# Binding the helix, loop and strand surface of a peptide deformylase

The site on this peptide deformylase, from a Berkelbacteria bacterium, mixes nonpolar side chains, charged groups and an exposed strand edge. A binder has to cover the greasy patches while leaving the polar groups either in water or paired with a suitable partner. The starting design is a 74-residue minibinder that meets this surface with three helices and a long tail.

Target sequence: MLIDILTYPNPILTTPAKKVPRVDSKIQALVQDMIETMRANKGVGLAAPQVGRALRLIVIEYQPDQDDPKAVAIPLQVLINPKILSKDNGVENAIEGCLSLPNIEVSVPRFKKIKVRATNFDSKIIQFRARDFHARILQHELDHLDGKLIIDYQ

Starting binder sequence: QPSRASAARLFEYFYARYRAKVGDAATPQEAWEADPLEYLRLVNEALEAMNELDDDDEDGLFAGYRVLTEDELQ

Folding the sequences together gives this model.
Amino acid sequence: MLIDILTYPNPILTTPAKKVPRVDSKIQALVQDMIETMRANKGVGLAAPQVGRALRLIVIEYQPDQDDPKAVAIPLQVLINPKILSKDNGVENAIEGCLSLPNIEVSVPRFKKIKVRATNFDSKIIQFRARDFHARILQHELDHLDGKLIIDYQ
Amino acid sequence: QPSRASAARLFEYFYARYRAKVGDAATPQEAWEADPLEYLRLVNEALEAMNELDDDDEDGLFAGYRVLTEDELQ
């Protein structure tokens, strides 16, 4: 089911989200709706606050539109209570947009490499390293969970 | 590009498992529409399998991906 994406200055977007205590049927339904909503809006990431749920839950997927030899596809990923454990390597600036900030683009510095821990959709605790665009998307979505928007980097 | 190679392996592993479950003709969109929750479980299975098969963890997509044990969480 498609959910409306909330836009700034809706206060939920600037409020830190709460931990998800367990992956139950309500969370599973929300994840499905978030993925469908993200895809319908051609997004590469979506955080639960953007759909009016103050929960630490993000979804990510990137499928390049064309045969760009430098583009790296990112398979569908669901992260619950995600946390950055470490940030290494340099910082890179790039232009970011946000579905909750229509017609706004901001140059945002992000770490090129990060280490992440989260709960997955099967209630397992996972850990992995991400780099480049994958790391950028993750940092963008984790900012939403802390009530931060790309306009905070202006 | 190592991250691109690991992404291709992950997608291939996912589709092989999905086709075994629902038939060779199914597309990724048809797989999602048929059973979104199972789709997500199969993605997690692919990530775990890739970690067991691919030891290039500095440059790969989801480098060093693993499920933590209870001992590691203490």

Every structure and effect described here comes from computational prediction, not from measurement. Each trial mutates the parent, meaning the best binder so far, and its mutations are carried forward only if the variant ranks higher.

## The helices and the nonpolar patch

Trial 1 changes L to I at position 10 and V to M at position 43, and the variant ranks higher than the starting design. In the binder's first helix, I10 rests against target P75 as the leucine did. In the third helix, V43 only grazed target L76, whereas M43 reaches P75. A long, flexible side chain plausibly covers the proline ring better, although neither mutation is tested alone. Both pass into the parent.

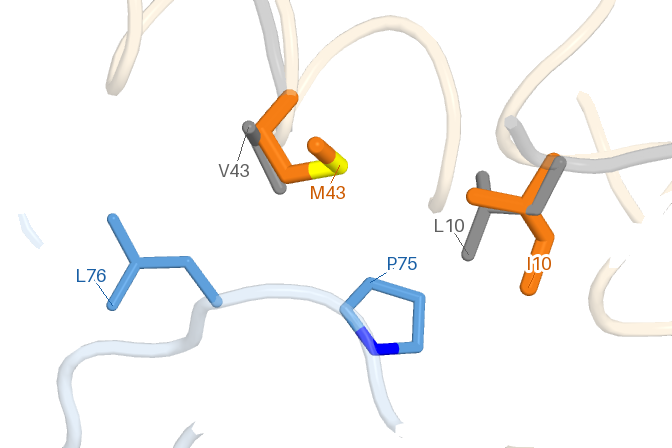
V to M at position 43 and L to I at position 10 near target P75 and L76, with old side chains in gray, new ones in orange and target residues in blue. Throughout, dashed lines are the polar contacts of just the one model drawn; some don't hold up in repeat predictions, and the text doesn't count them.

Trial 2 combines Y to L at position 13, L to I at position 40 and G to D at position 64. Computed binding goes up. Binder I40 keeps the leucine's contacts with target I35, V78 and F121 but gives up L76, and binder R41 now meets F121. In the tail, D64 forms a salt bridge with target R129, which glycine only brushed. Position 13 stays off the interface. The gain cannot be assigned to any one mutation, and all three are kept.

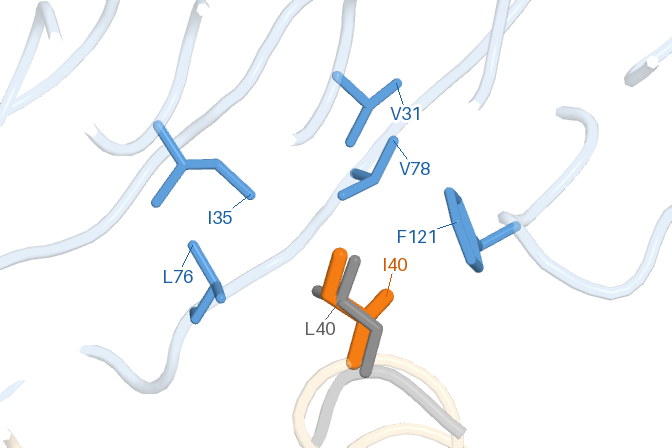
L to I at position 40, among target V31, I35, L76, V78 and F121.

With L to S at position 47 and L to M at position 73, trial 3 underperforms the parent in silico. Binder M73 lies against target I125, as leucine did, and neither residue at position 47 has a lasting contact here. Farther away, binder R4 loses its hold on target K70. The local contacts do not explain the drop, though serine's weak helix preference may contribute.

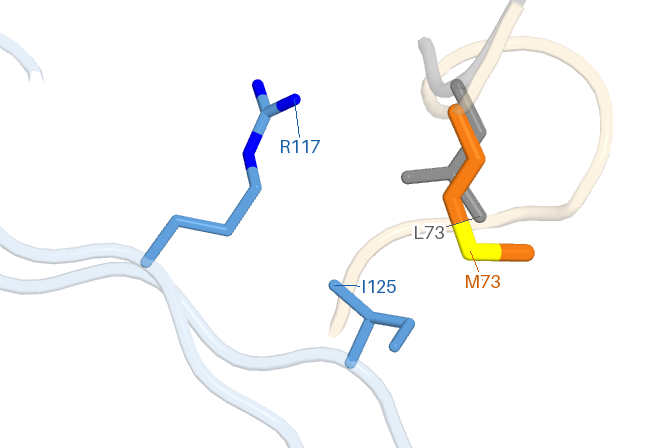
L to M at position 73, beside target R117 and I125.

Trial 4 changes Q to E at position 1 and R to P at position 4, and the ranking is about the same. Binder R4 donated hydrogen bonds to the backbone of target P69 and K70, which proline cannot do. Binder E1 moves from the edge of target V72 to a backbone hydrogen bond with target D132, bringing like charges together. Either gains and losses cancel, or this end of the binder matters little.

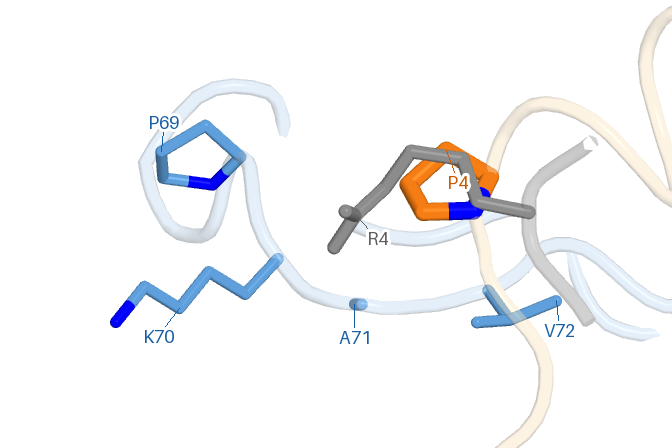
R to P at position 4, next to the target loop from P69 to V72.

In trial 5, R to K at position 41 and R to V at position 66 leave computed binding essentially unchanged. Binder K41 still leans on target F121 but lacks arginine's salt bridge to D122. Binder V66 keeps the backbone hydrogen bond with target Q127 and adds packing there. Bonds between main chains need no particular side chain, which may explain the tolerance.

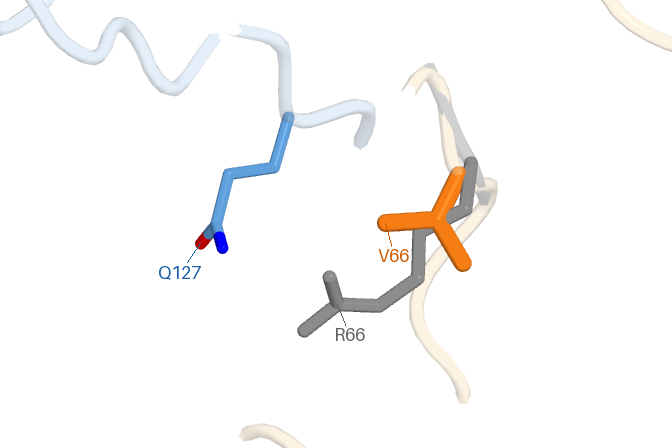
R to V at position 66, alongside target Q127.

Trial 6 pairs R to Q at position 41 with M to G at position 43, and it ranks lower. Binder Q41 scarcely reaches target F121 and D122, and G43 leaves target P75 without the methionine's cover. Trial 5 suggests that the D122 salt bridge is dispensable, so lost packing, or a helix loosened by glycine, is the likelier cause.

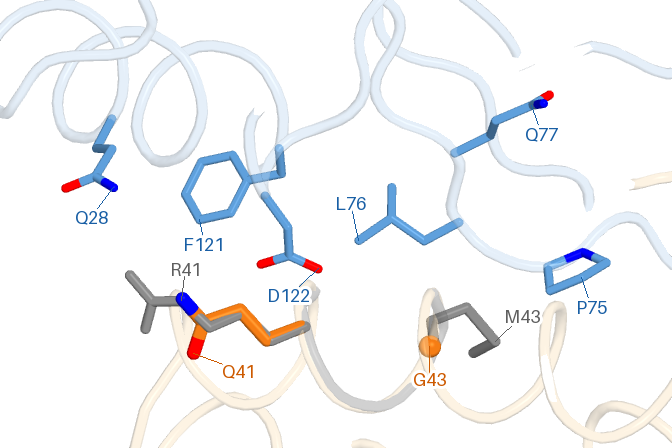
R to Q at position 41 and M to G at position 43, with target P75, L76, F121 and D122.

Trial 7 changes R to A at position 17 and P to L at position 28, and it outperforms the parent in silico. Neither position has a stable contact with the target before or after, so the contacts offer no explanation. Both sit in helices, which alanine and leucine suit well, and an effect on the binder's own fold is possible. This variant becomes the parent.

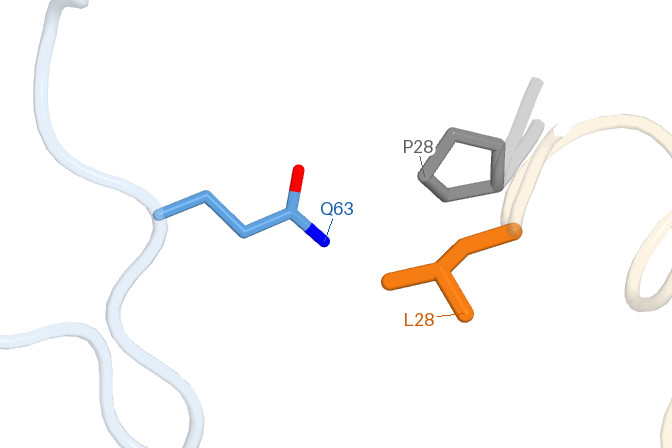
P to L at position 28, shown with target Q63.

## Around the target loop at A73 and P75

Trial 8 brings together F to L at position 11, L to Y at position 47 and L to R at position 73. Computed binding goes down. Binder L11 keeps target P75 but loses A73. In this parent, L47 touches target Q77, and tyrosine adds packing and a hydrogen bond to the backbone of target P75. Binder R73 stays against target I125, while binder D59 loses its salt bridge to target R131. A new hydrogen bond is thus no guarantee of a higher rank.

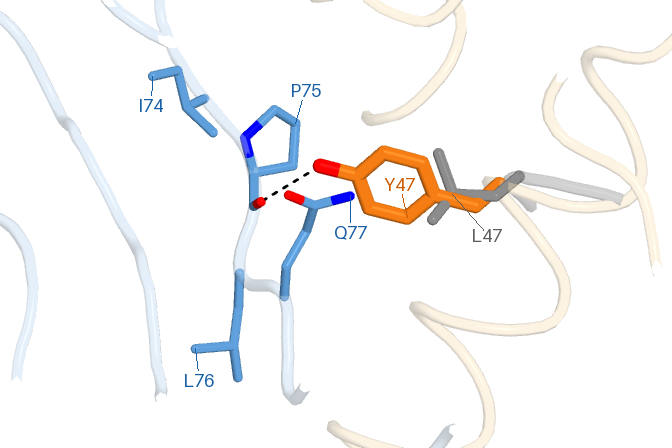
L to Y at position 47, beside target I74, P75, L76 and Q77.

Trial 9 repeats L to Y at position 47 and L to R at position 73, now with G to T at position 60, and it also ranks lower. Binder Y47 and R73 behave as before, and T60 only skims target R131. Binder F11 slips off target A73, and binder I40 off target V78. The shared mutations are the natural suspects, perhaps because tyrosine's bulk displaces neighbouring contacts, but their effects cannot be separated.

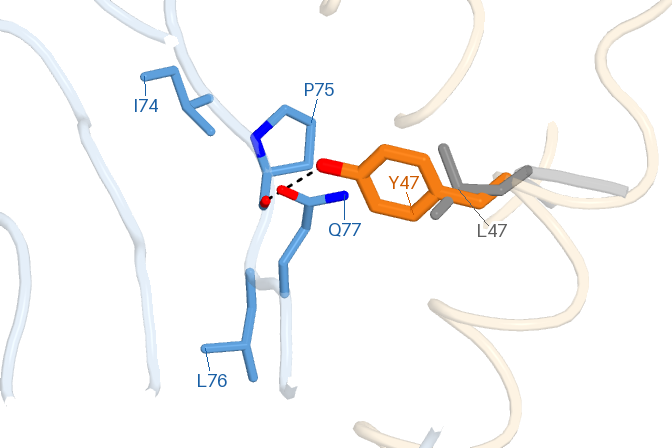
L to Y at position 47, with the target stretch from I74 to Q77.

Trial 10, with F to L at position 11 and L to E at position 53, ranks about level with the parent. The binder's phenylalanine covered target A73 and P75, and the smaller leucine holds neither. Position 53 lies in a loop and engages the target with neither side chain. The aromatic contact appears to be dispensable.

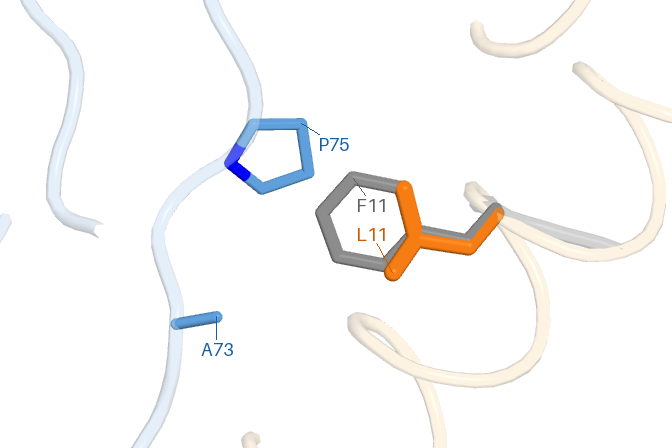
F to L at position 11, near target A73 and P75.

When trial 11 couples F to L at position 11 with A to E at position 20, computed binding again holds steady. Binder L11 again lets go of the target loop, and position 20 remains out of contact. The same result with a different companion suggests that L11 was not, by itself, the problem in trial 8.

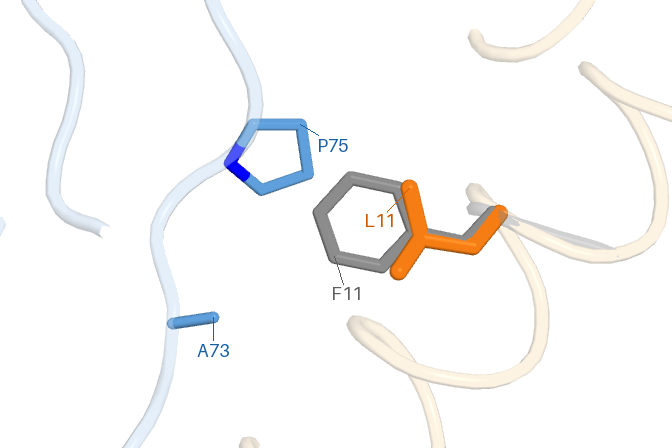
Target A73 and P75 with the mutation of F to L at position 11.

## The aromatic contacts and the acidic loop

Trial 12 changes Y to W at position 39 and F to L at position 62, and the variant underperforms in silico. Binder W39 keeps tyrosine's contact with target L76. Binder F62 nestled among target I74, Q77, F128 and H134, and leucine retains only F128 and H134. An underfilled hollow is a reasonable inference. Tryptophan's bulk may also matter, since nearby binder W32 and I40 lose target Q32 and V78, respectively.

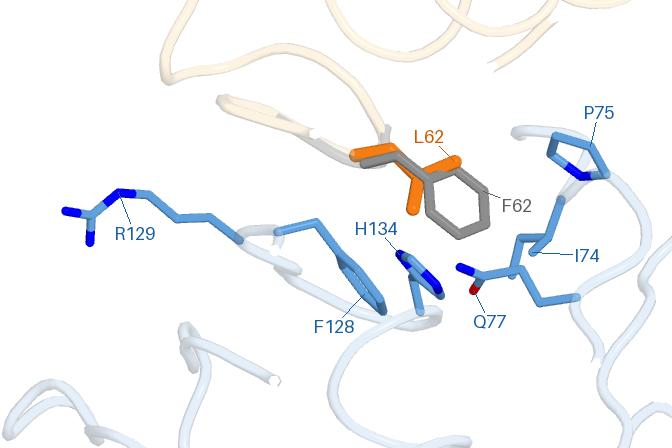
F to L at position 62, among target I74, Q77, F128 and H134.

In trial 13, Y to F at position 39 and D to N at position 59 make little difference to the ranking. Binder F39 still covers target L76, so the hydroxyl seems unnecessary. Binder N59 replaces the salt bridge to target R131 with a hydrogen bond, suggesting that a neutral polar partner can serve this arginine.

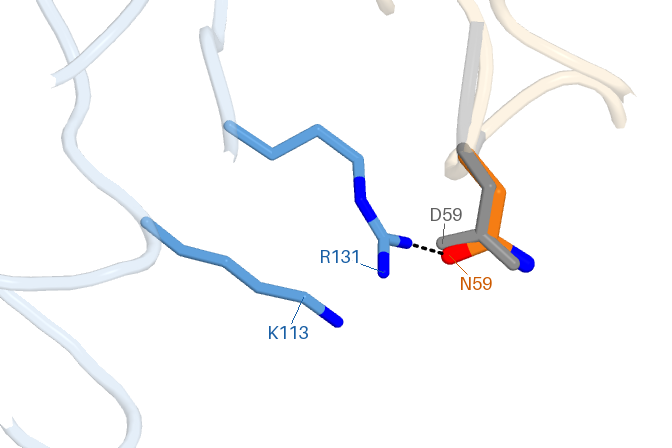
D to N at position 59, with target K113 and R131.

Trial 14 changes Y to N at position 39 and E to D at position 58, and computed binding goes down sharply. Binder D58 gains packing and a backbone hydrogen bond with target R129, which glutamate hardly reached. However, the small, polar N39 loses target L76, and binder W32 leaves target Q32, I35 and E36 for E61 and Q63. Tyrosine, phenylalanine and tryptophan at position 39 all reach L76, so losing the ring probably unsettles this region, though D58 cannot be excluded as a cause.

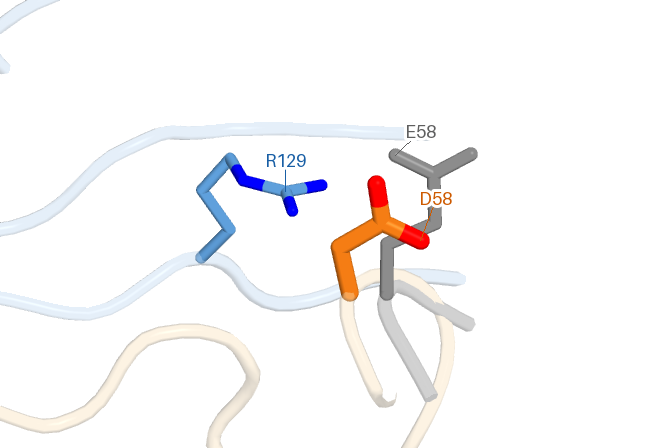
E to D at position 58, beside target R129.

## The strand edge and the helical face

Trial 15 combines A to P at position 25, D to G at position 64 and L to E at position 73, and it ranks about the same as the parent. Position 25 stays clear of the target. Binder G64 gives up the salt bridge to target R129, which casts doubt on that bridge as the source of the gain in trial 2. Binder E73 still touches target I125, presumably through the nonpolar stem of its side chain.

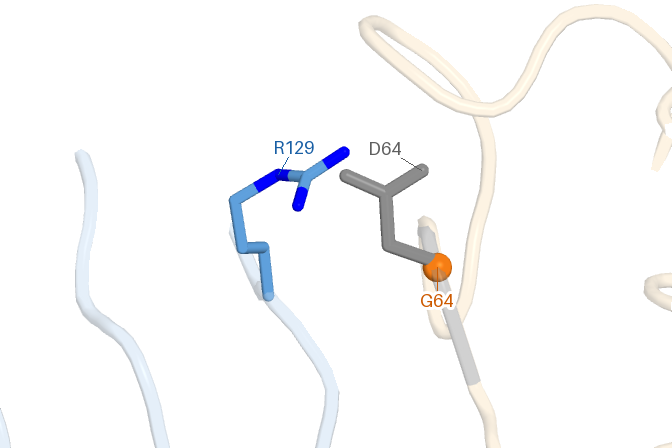
D to G at position 64, next to target R129.

Trial 16 introduces F to W at position 11 and Y to K at position 65, and it ranks lower. Binder W11 preserves contact with target A73 and P75, but K65 loses the tyrosine's packing against target I126 and F128. The binder also shifts on the target, and its M43 comes away from P75. Lysine is probably a poor substitute for a ring on this nonpolar strand surface, although the larger W11 could also drive the shift.

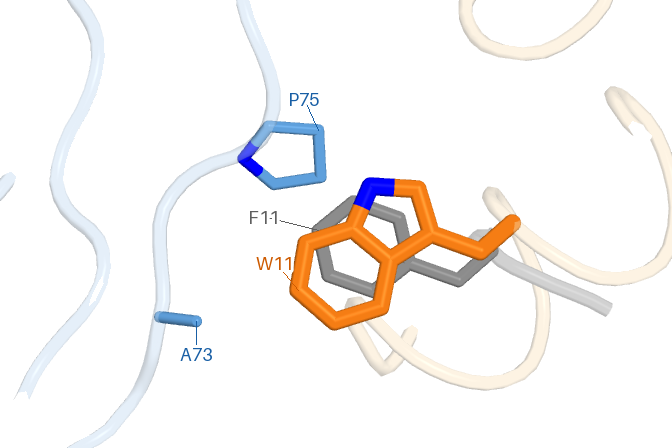
F to W at position 11, beside target A73 and P75.

Trial 17 changes W to F at position 32, Y to F at position 65 and R to T at position 66. It ranks far lower. Binder F32 retains target I35, E36 and R39 but no longer reaches Q32. Binder F65 and T66 preserve their predecessors' strand contacts, while binder R41 loses its bridge to target D122 and binder L61 leaves target V72. Reduced coverage of the target helix is a plausible cause, but these modest changes do not fully explain so large a drop.

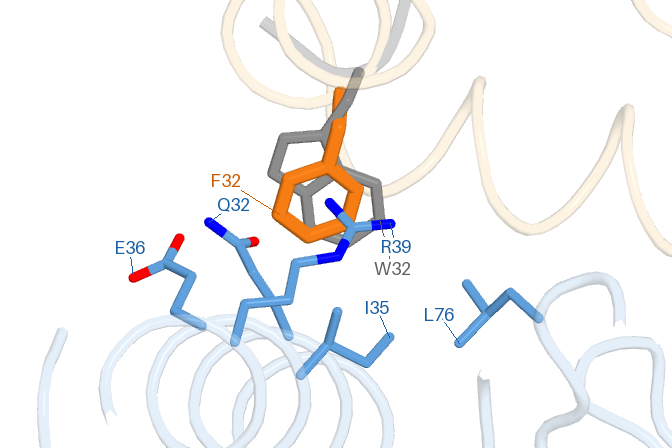
W to F at position 32, with target Q32, I35, E36, R39 and L76.

With D to W at position 64 and R to I at position 66, computed binding goes down in trial 18. Binder W64 lies against target R129 in place of the salt bridge. Binder I66 keeps the backbone bond to target Q127 and adds packing, as valine did. Since glycine at position 64 was tolerated, added bulk at one or both positions seems a better explanation than the missing bridge alone.

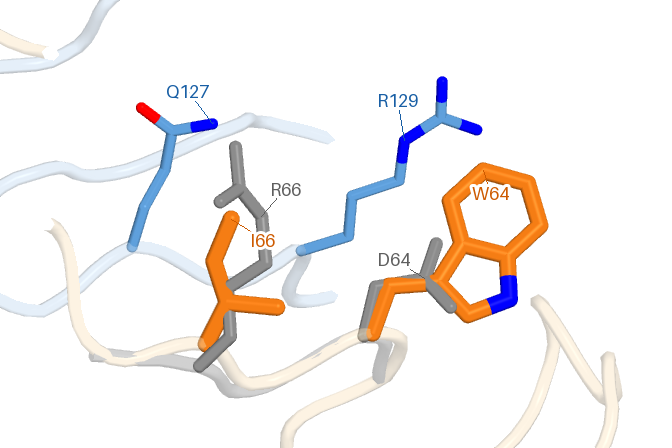
D to W at position 64 and R to I at position 66, with target Q127 and R129.

## The whole interface

The best design overall comes from trial 7 and ranks far higher than the start. It carries I10 and M43 from trial 1, L13, I40 and D64 from trial 2, and A17 and L28 from trial 7.

Final binder sequence: QPSRASAARIFELFYAAYRAKVGDAATLQEAWEADPLEYIRLMNEALEAMNELDDDDEDGLFADYRVLTEDELQ

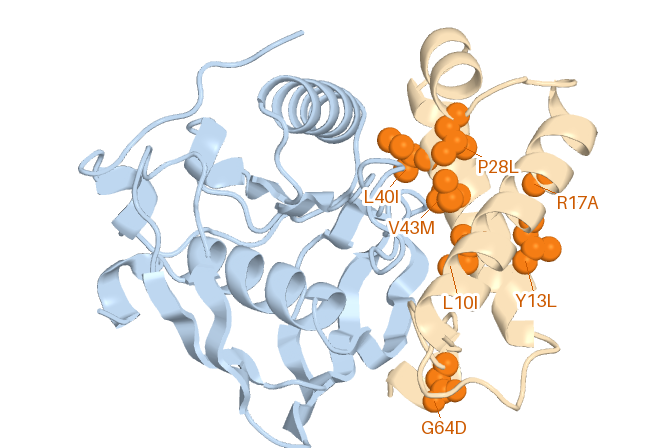
The final complex, with the target in pale blue, the binder in pale orange and side chains that differ from the start as orange spheres.

The predictions favor broad nonpolar coverage from the binder's helices, although each preference is inferred from mutations made in groups. Binder W32 spans the target helix around I35, and tyrosine or phenylalanine at position 39 covers target L76. Aliphatic side chains complete this face, with binder I40 against target I35, V78 and F121, and binder I10 and M43 against target P75.

In the tail, the predictions favor aromatic rings at positions 62 and 65, set against target F128 and its neighbours H134 and I126. The backbone at binder positions 63, 66 and 68 pairs with the target strand. Individual salt bridges from binder positions 41, 59 and 64 appear negotiable, as does the ring at position 11.

The changes to avoid are those found in lower-ranking variants: smaller side chains at binder positions 32 and 62, a small polar residue at 39, glycine at 43, lysine at 65, and possibly serine or tyrosine at 47 and tryptophan at 64. Above all, the predictions favor well-fitted aromatic and aliphatic side chains over this target's nonpolar patches, with the tail lying along its strand edge.